# An antibody Fv against a Bacteroidota DNA repair protein

A leucine on one of the target's helices is the landmark of this site, with side chains from two heavy-chain loops gathered around it. Lysines lie along the same helix, facing the light chain. The target is a DNA repair protein from Bacteroidota, and the binder is an antibody Fv. All structures here are modeled, so every effect on binding is a prediction rather than a measurement.

Target sequence: MDIVWAHFDTSEIDYRESFYALYLNQANKVLGIKKISKCGITSTLVDVRIILQAALLCNATGFIVSHNHPSENLRPSPEDFKMTKKIKDASDLLSIRLLDHLILTSTEHLSFADEGYL

Starting design: VH: EVQLVQSGAEVKKPGSSVKVSCKASGGIFSEAVISWVRQAPGQGLEWMGAIVVEFGVTNYAQKFQGRVTITADESTSTAYMELSSLRSEDTAVYYCARSTLLNPTLFYWGQGTLVTVSS VL: NFMLTQPHSVSESPGKTVTISCTRSSGNIAYFDVQWYQQRPGSAPTTVIYEDSKRFSGVPDRFSGSIDSSSNSASLTISGLKTEDEADYYCQSEDLSSPEKIFGGGTKLTVL

Computed backbone of the complex, before any changes:
């Protein structure tokens, strides 16, 4: 959790909605981070393919996705759940584990895994 | 347009197995997710499981885990569902249905295959 | 897992409007796509509505789908009822942690 937070661009966290993927090896060492979107996205965006293509290219065994809520509201939206479902289904196909989905504000976060949603 | 054509009706004895085929035409079979859904007489729809054709990954409903095996043959564009240890309550119409990984809606359905399990 | 509860039957006259409800027992119905399937007697199901409110190809615009978060329910609304609309209707949804597709118990629509 703390390692994941440290790799996100906190200078933009309060100003606009951005979506990130953080790639890990089986020892939980960070392989890289990729910004997927600068603004909120619909579930029809092709970012699932970009997310998993990057995972394959860096030989990740797991990854964490996150996005920020400039509103400071930690509650996941219906779109957040629908997007998480699509990402998880595709990642299970490739045997690359979706470890968590984090919603970030300037000072706090919500973890889908900690809430039992994953 | 995608079409799914299933094998014909079967009559089986308790304790035996049945294997139903679902031949697809139209679309790209390797992109398909083929689900199997059954409907007992006078009853509703019940999802049994699915196969992601490209990777051969299967998912089964917990109720059928251990009794159902779903396979696909890309060379013939055909999916199969095998249900073992048949009981009378397995009497149903068995449907195959197609979706894709990006949209899991069951857009296309086969005509159904009646499987009757009787002594 | 969760259950989707539908009324067992509904009926209405030709030309009128009917609404079929689909209530989710746990979890928020708005978090996952809801599909609606039509099954005429002796026929395979066909897709009517997907992704809560999108009509499948060839489905008349008198069919519509909606979500009501306050009652944790989805609805299929059929306006301008025709006798050919007489069928069984099933809602379907999913959960995040399971690949299972969960169907409602089905609603028999009678057009009187």
């Amino acid at each position: 959790m703390d390692i994941v937070w440290a790799h996100f661009d906190t200078s933009e966290i309060d100003y606009r909605e951005s979506f990130y993927a953080l790639y890990l090896n089986q020892a939980n060492k960070v392989l890289g981070i990729k910004k997927i979107s600068k603004c909120g996205i619909t579930s029809t965006l092709v970012d699932v393919r970009i997310i998993l293509q990057a995972a394959l290219l860096c030989n990740a065994t797991g990854f964490i996705v996150s996005h920020n809520h400039p509103s400071e509201n930690l509650r996941p939206s219906p779109e957040d759940f629908k997007m998480t479902k699509k990402i998880k289904d595709a990642s299970d196909l490739l045997s690359i584990r979706l470890l968590d989905h984090l919603i970030l504000t300037s000072t706090e976060h919500l973890s889908f895994a900690d809430e039992g949603y994953l | 347009e995608v079409q799914l054509v299933q094998s014909g009706a079967e009559v089986k004895k308790p304790g035996s197995s049945v294997k139903v085929s679902c031949k697809a035409s139209g679309g790209i079979f390797s992109e398909a997710v083929i689900s199997w859904v059954r409907q007992a007489p006078g009853q509703g729809l019940e999802w049994m499981g699915a196969i992601v054709v490209e990777f051969g990954v299967t998912n089964y409903a917990q109720k059928f885990q251990g009794r159902v095996t779903i396979t696909a043959d890309e060379s013939t564009s055909t999916a199969y569902m095998e249900l073992s240890s048949l009981r009378s309550e397995d009497t149903a119409v068995y449907y195959c249905a197609r979706s894709t990984l990006l949209n899991p809606t069951l857009f296309y359905w086969g005509q159904g295959t009646l499987v009757t399990v009787s002594s | 897992n969760f259950m989707l509860t539908q009324p067992h039957s509904v009926s209405e006259s030709p030309g009128k409007t009917v609404t079929i409800s689909c209530t989710r027992s746990s979890g928020n119905i708005a978090y996952f796509d809801v599909q609606w399937y039509q099954q005429r007697p002796g026929s395979a199901p066909t897709t009517v509505i997907y992704e809560d409110s999108k009509r499948f190809s060839g489905v008349p615009d008198r069919f519509s789908g909606s979500i009501d978060s306050s009652s944790n329910s989805a609805s299929l609304t059929i306006s301008g009822l025709k006798t050919e609309d007489e069928a069984d209707y099933y809602c379907q949804s999913e959960d995040l942690s399971s690949p299972e597709k969960i169907f409602g118990g089905g609603t028999k629509l009678t057009v009187l």

Numbering is sequential along each chain, and binder residues are marked VH or VL. The landmark is target L93, initially contacted by VH V52, F55 and L101. VL covers target P78, F81, K82 and K85 and reaches the C-terminal Y117 and L118. Each variant is built on, and compared with, the template, meaning the best design so far.

## The light chain from target F81 to the C-terminus

The first variant combines VH L102D with VL Y31H. In the template, the CDR-H3 leucine only grazes target R49 and K86, while the CDR-L1 tyrosine rests on target P78 and F81.

Computed binding goes down sharply, and the template stays. The variant cannot be placed reliably on the target, so there are no new contacts to read. An aspartate near two basic residues looks reasonable, but it may cost more to desolvate than it earns. The smaller ring at VL 31 could equally be responsible.

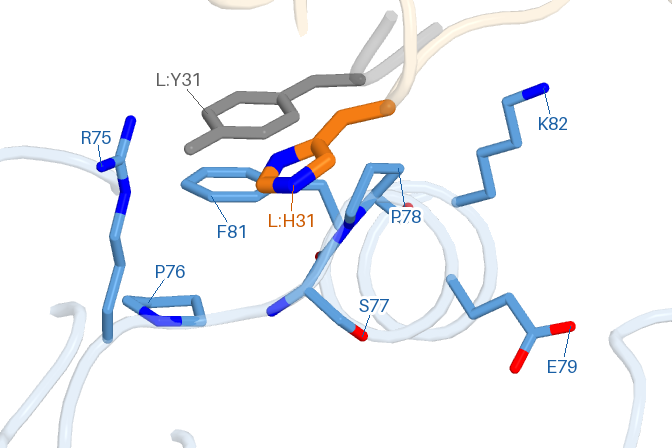
VL Y31H overlaid on the template's pose near target P78 and F81, with the old side chain gray, the new one orange and target residues blue. The close-ups each come from a single predicted structure, whose polar contacts are dashed; the text goes by what most predictions agree on, which may be fewer bonds.

Next come VH G56D/V57A and VL Y31R/S98G. VH G56 has no steady partner, and VH V57 brushes target L93. VL Y31 lies against target P78 and F81, and the backbone of VL S98 hydrogen-bonds to target K85.

This variant is predicted to bind much more weakly and is dropped. Its docking is uncertain, and the four mutations cannot be separated. Removing one glycine and adding another could change the shapes that CDR-H2 and CDR-L3 prefer, quite apart from the two new charges.

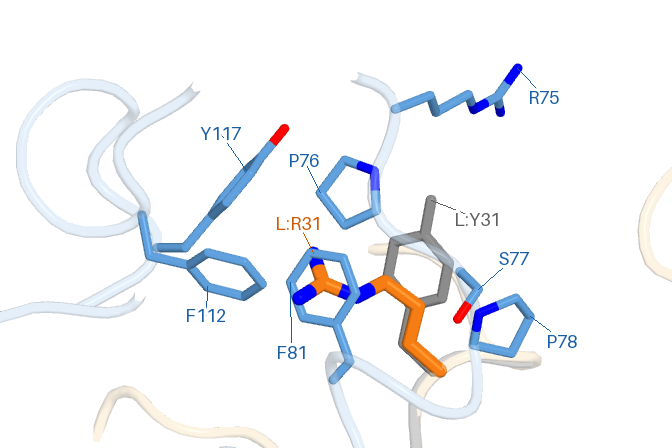
VL Y31R overlaid on the template's pose, with target P78, F81 and Y117.

VL L96D changes a single CDR-L3 residue, a leucine nestled among target T84, K85, Y117 and L118.

Predicted affinity decreases steeply, so the leucine stays. No dependable complex emerges, but the mutation stands alone, and the likely explanation is that this niche needs a nonpolar side chain. A nearby lysine does not necessarily invite an acid, since much of its length is hydrocarbon that a leucine can lean on.

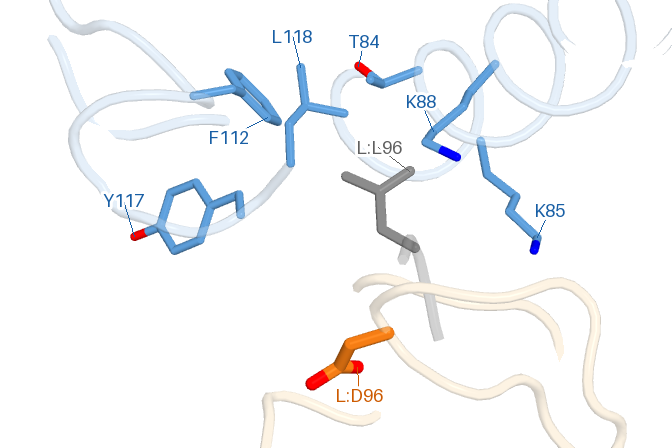
VL L96D overlaid on the template's pose among target T84, K85, Y117 and L118.

## Along the helix from target K82 to L94

VH L101M arrives together with VL N28W/F32T/S98Q. VH L101 sits against target A90 and L93. VL N28 makes no lasting contact, VL F32 skims target F81, K82 and K85, and VL S98 has its backbone bond to target K85.

The variant is far inferior by the score and is set aside. Its binding geometry is unresolved. With both chains altered where they meet the helix, the loss cannot be assigned to any one mutation.

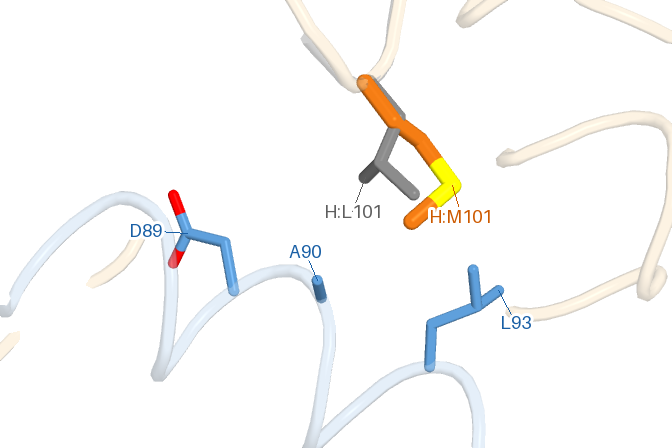
VH L101M overlaid on the template's pose beside target D89, A90 and L93.

VL S98Q is then tried alone, replacing the serine whose main chain bonds to target K85.

Computed binding again goes down a long way, leaving the template unchanged. This mutation could therefore account for the previous loss, though that does not clear its companions. There is no trustworthy pose, and the old contact does not explain the result, because glutamine has the same backbone atoms. Perhaps the small serine supports the turn that presents them.

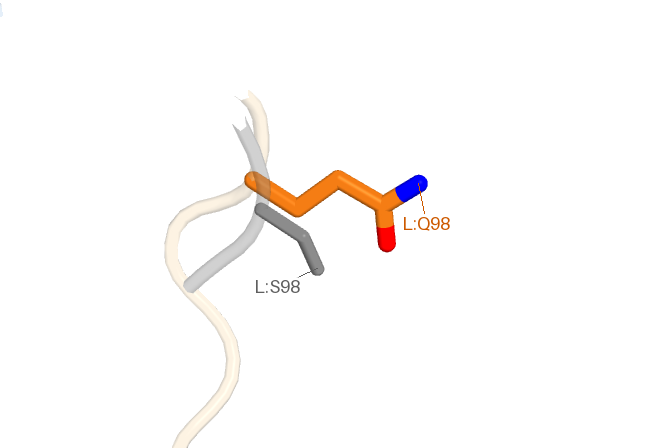
VL S98Q, with no target residue close enough to be drawn.

Another variant pairs VH V52M with VL D52W. The valine touches target L93, and the CDR-L2 aspartate forms a salt bridge with target K82.

The result is expected to be a much weaker binder and is not kept. The model finds no convincing arrangement. Tryptophan cannot supply the lost charge, and methionine may be too long for the space beside target L93, so either could contribute.

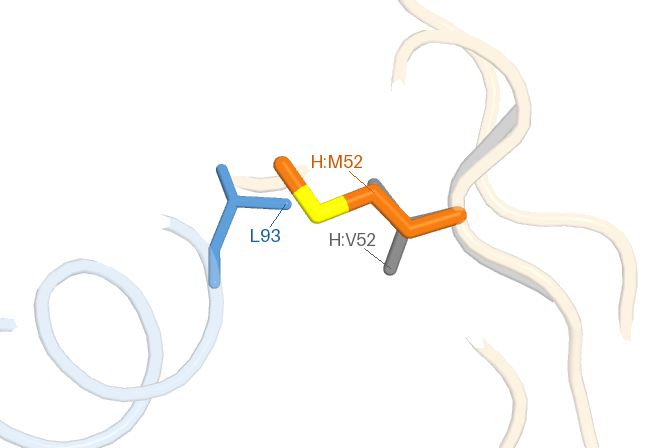
VH V52M overlaid on the template's pose next to target L93.

VH F55R is combined with VL Y31D/F32Y/L96E. VH F55 covers target L93 and L94. VL Y31 meets target P78 and F81, VL F32 lightly touches target F81, K82 and K85, and VL L96 fills its niche by the C-terminus.

Predicted affinity decreases greatly, and the template holds. No clear binding mode remains to inspect. Three packing residues become charged at once, and the acid at VL 96 echoes the loss seen with VL L96D.

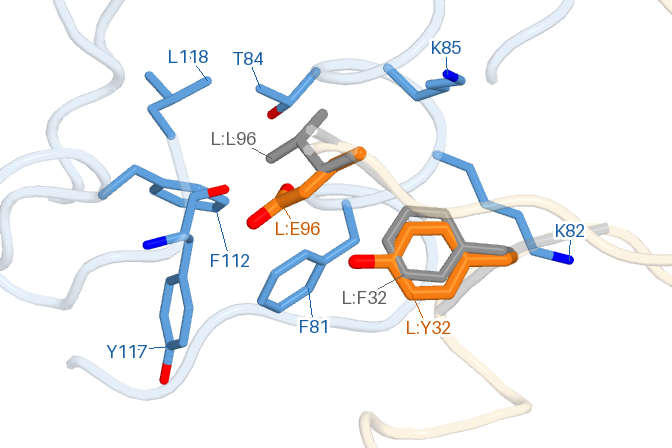
VL F32Y/L96E overlaid on the template's pose, with target F81, K85, Y117 and L118.

VH F55E comes with VL A30D/Y31W/F32P. These replace the ring over target L93 and L94, the alanine against target P78, and the two CDR-L1 aromatics beside target F81.

This variant is predicted to bind far more weakly and is discarded. Its placement is too uncertain to yield contacts. Both charges tried at VH 55 accompany losses, as might be expected opposite two leucines, but neither is tested alone. Proline may also distort CDR-L1.

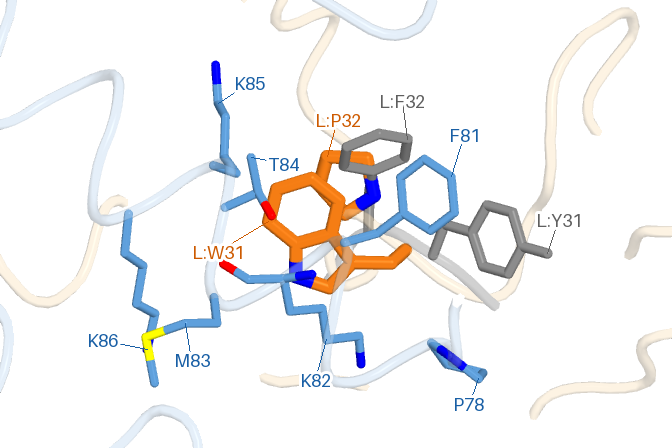
VL Y31W/F32P overlaid on the template's pose near target P78, F81 and K82.

## CDR-L3 and the rim of the site

VL S97K/E100D changes two CDR-L3 residues, neither of which has a steady contact with the target.

Computed binding goes up, and this variant becomes the template. VL K97 lies along target Y117 and L118 and hydrogen-bonds to the backbone of target G116, while VL D100 still has no partner. Lysine offers both a hydrocarbon stem for packing and a polar tip, which makes it the likelier contributor, although this pair does not isolate it.

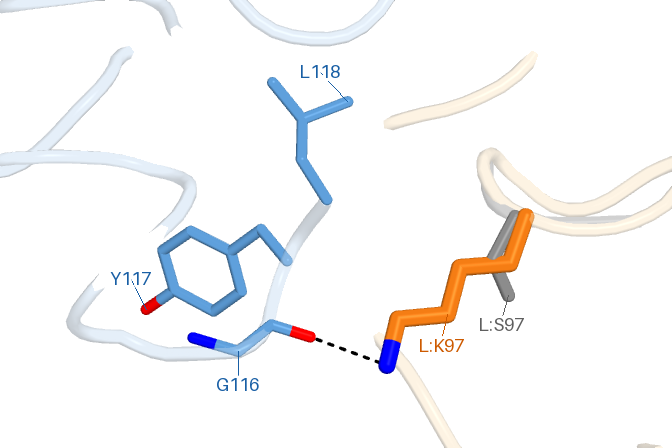
VL S97K beside target G116, Y117 and L118.

On that template come VH E54Q/V57A/P104L and VL Y31N. VH E54 and P104 have no regular partners, and VH V57 now rests on target L93. VL Y31 contacts target P78 and F81 and shares a main-chain hydrogen bond with target K82.

The variant is predicted to bind more tightly, and all four mutations are carried forward. VH L104 reaches target D89 and L93, VH A57 still touches target L93, and VH Q54 remains free. VL N31 gives up target P78 but keeps F81 and the backbone bond. Elsewhere, VL D33 and E51 gain salt bridges to target K86.

The added packing and charge pairing plausibly explain the gain, though the credit cannot be divided. Evidently VL 31 need not be aromatic in this setting, even though every earlier variant that changed it lost ground.

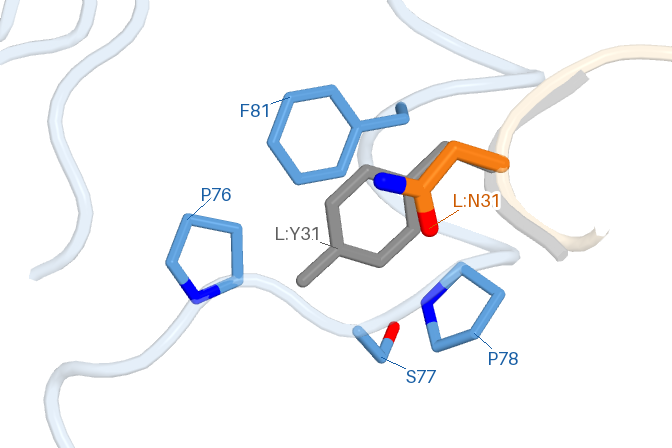
VL Y31N near target P78 and F81.

## The leucine patch and the target's tail

VH F55M/L102M puts methionine at two positions. In the current template, the phenylalanine contacts target L94, and the leucine lies against target V48 and R49.

Predicted affinity is essentially unchanged, so the template is retained. Each methionine keeps its predecessor's partners, although the salt bridge from VL D33 to target K86 disappears. These positions seem to tolerate a different nonpolar side chain of broadly similar size.

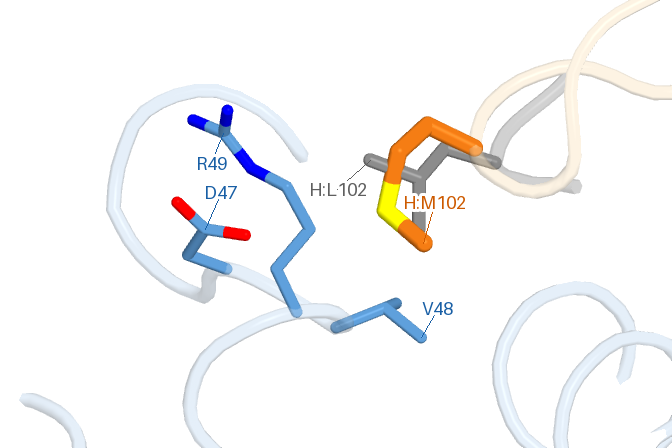
VH L102M with target D47, V48 and R49.

VL K97I replaces the lysine that runs along target Y117 and L118 and bonds to the backbone of target G116.

The variant is markedly inferior by the score, and the lysine stays. Isoleucine makes only glancing contact with target K88, G116, Y117 and L118. Hydrophobicity alone is apparently insufficient here: the shorter, branched side chain lacks both lysine's reach and its charged tip.

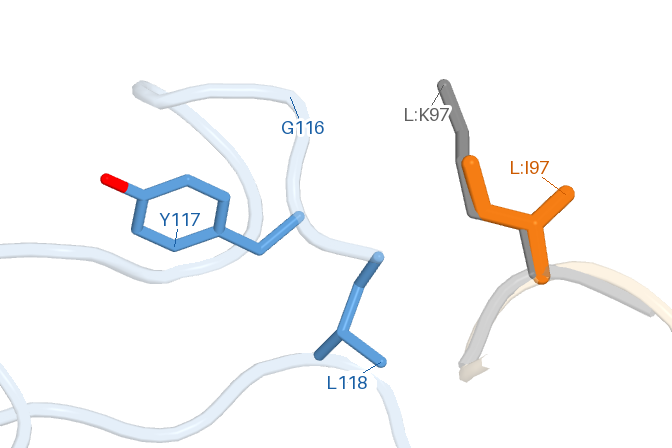
VL K97I beside target G116, Y117 and L118.

VH V52S alters one of the CDR-H2 residues in contact with target L93.

Predicted affinity increases, making this the new template. Serine still touches target L93, and contacts appear elsewhere: VH V33 with target L93, VH F55 with target L56, and VL F32 with target F81. A smaller residue probably lets the surrounding loops settle closer. That reading also fits the loss in the variant carrying VH V52M, although that one has a second mutation.

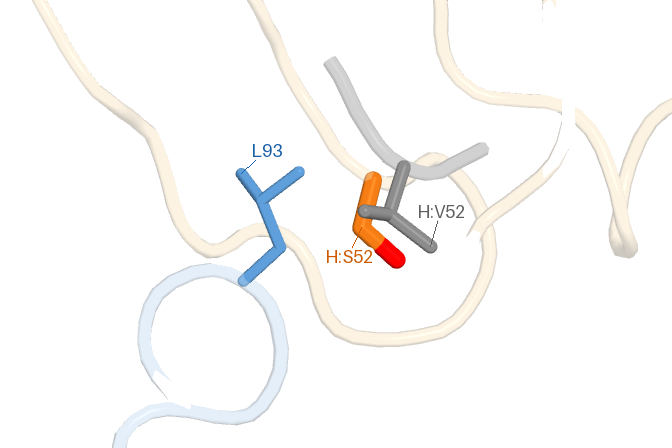
VH V52S next to target L93.

VL K97S restores the starting serine. In this template the lysine lies against target Y117 and L118, without its earlier hydrogen bond to target G116.

Computed binding goes down heavily, and the lysine is kept. Serine has no steady contact, and the pose shifts. VH F55 loses target L56, VH L101 loses target A90, and VH L102 loses target V48. This reversion isolates the lysine's contribution and suggests that its hold on the target's tail helps position the whole Fv.

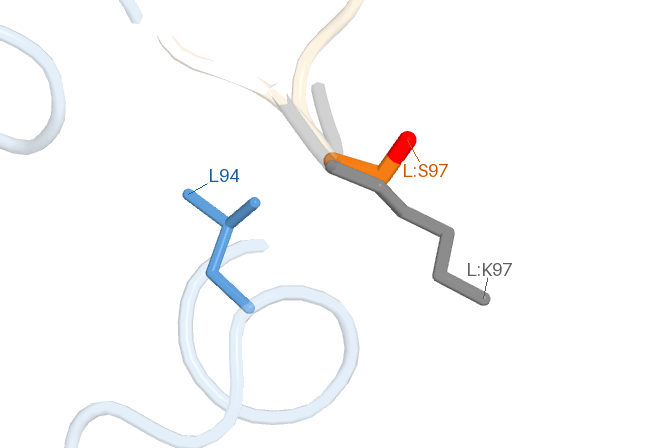
VL K97S, with the template overlaid on the variant's pose and target L94 drawn.

## The interface as a whole

The best design carries VH V52S/E54Q/V57A/P104L and VL Y31N/S97K/E100D. It is expected to be a much stronger binder than the starting Fv, and its interface is modeled with confidence.

Final design: VH: EVQLVQSGAEVKKPGSSVKVSCKASGGIFSEAVISWVRQAPGQGLEWMGAISVQFGATNYAQKFQGRVTITADESTSTAYMELSSLRSEDTAVYYCARSTLLNLTLFYWGQGTLVTVSS VL: NFMLTQPHSVSESPGKTVTISCTRSSGNIANFDVQWYQQRPGSAPTTVIYEDSKRFSGVPDRFSGSIDSSSNSASLTISGLKTEDEADYYCQSEDLKSPDKIFGGGTKLTVL

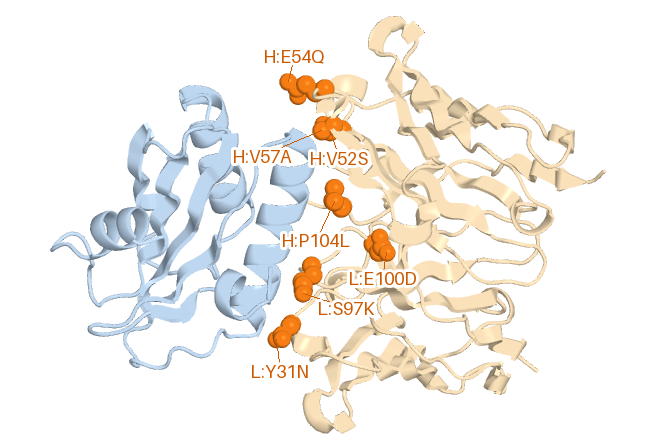
The final complex, with the target pale blue, the binder pale orange and side chains that differ from the start as orange spheres.

On the heavy-chain side, the predictions favor a largely nonpolar collar around target L93 and L94. It combines VH V33, F55, L101 and L104 with small residues at VH 52 and 57, while VH L102 covers target V48 and R49. Methionine is tolerated at VH 55 and 102.

On the light-chain side, they favor acids at VL 33, 51 and 52 to pair with target K82 and K86, and CDR-L1 packing against target P78 and F81. CDR-L3 should present the backbones of VL D95 and S98 to target K85, with leucine at VL 96 and lysine at VL 97 against the target's tail.

The clearest predicted liabilities are aspartate at VL 96, isoleucine or serine at VL 97, and glutamine at VL 98. Charges at VH 55 or 102, extra bulk at VH 52 and loss of the acid at VL 52 also look unfavorable, though that evidence comes only from combined mutations.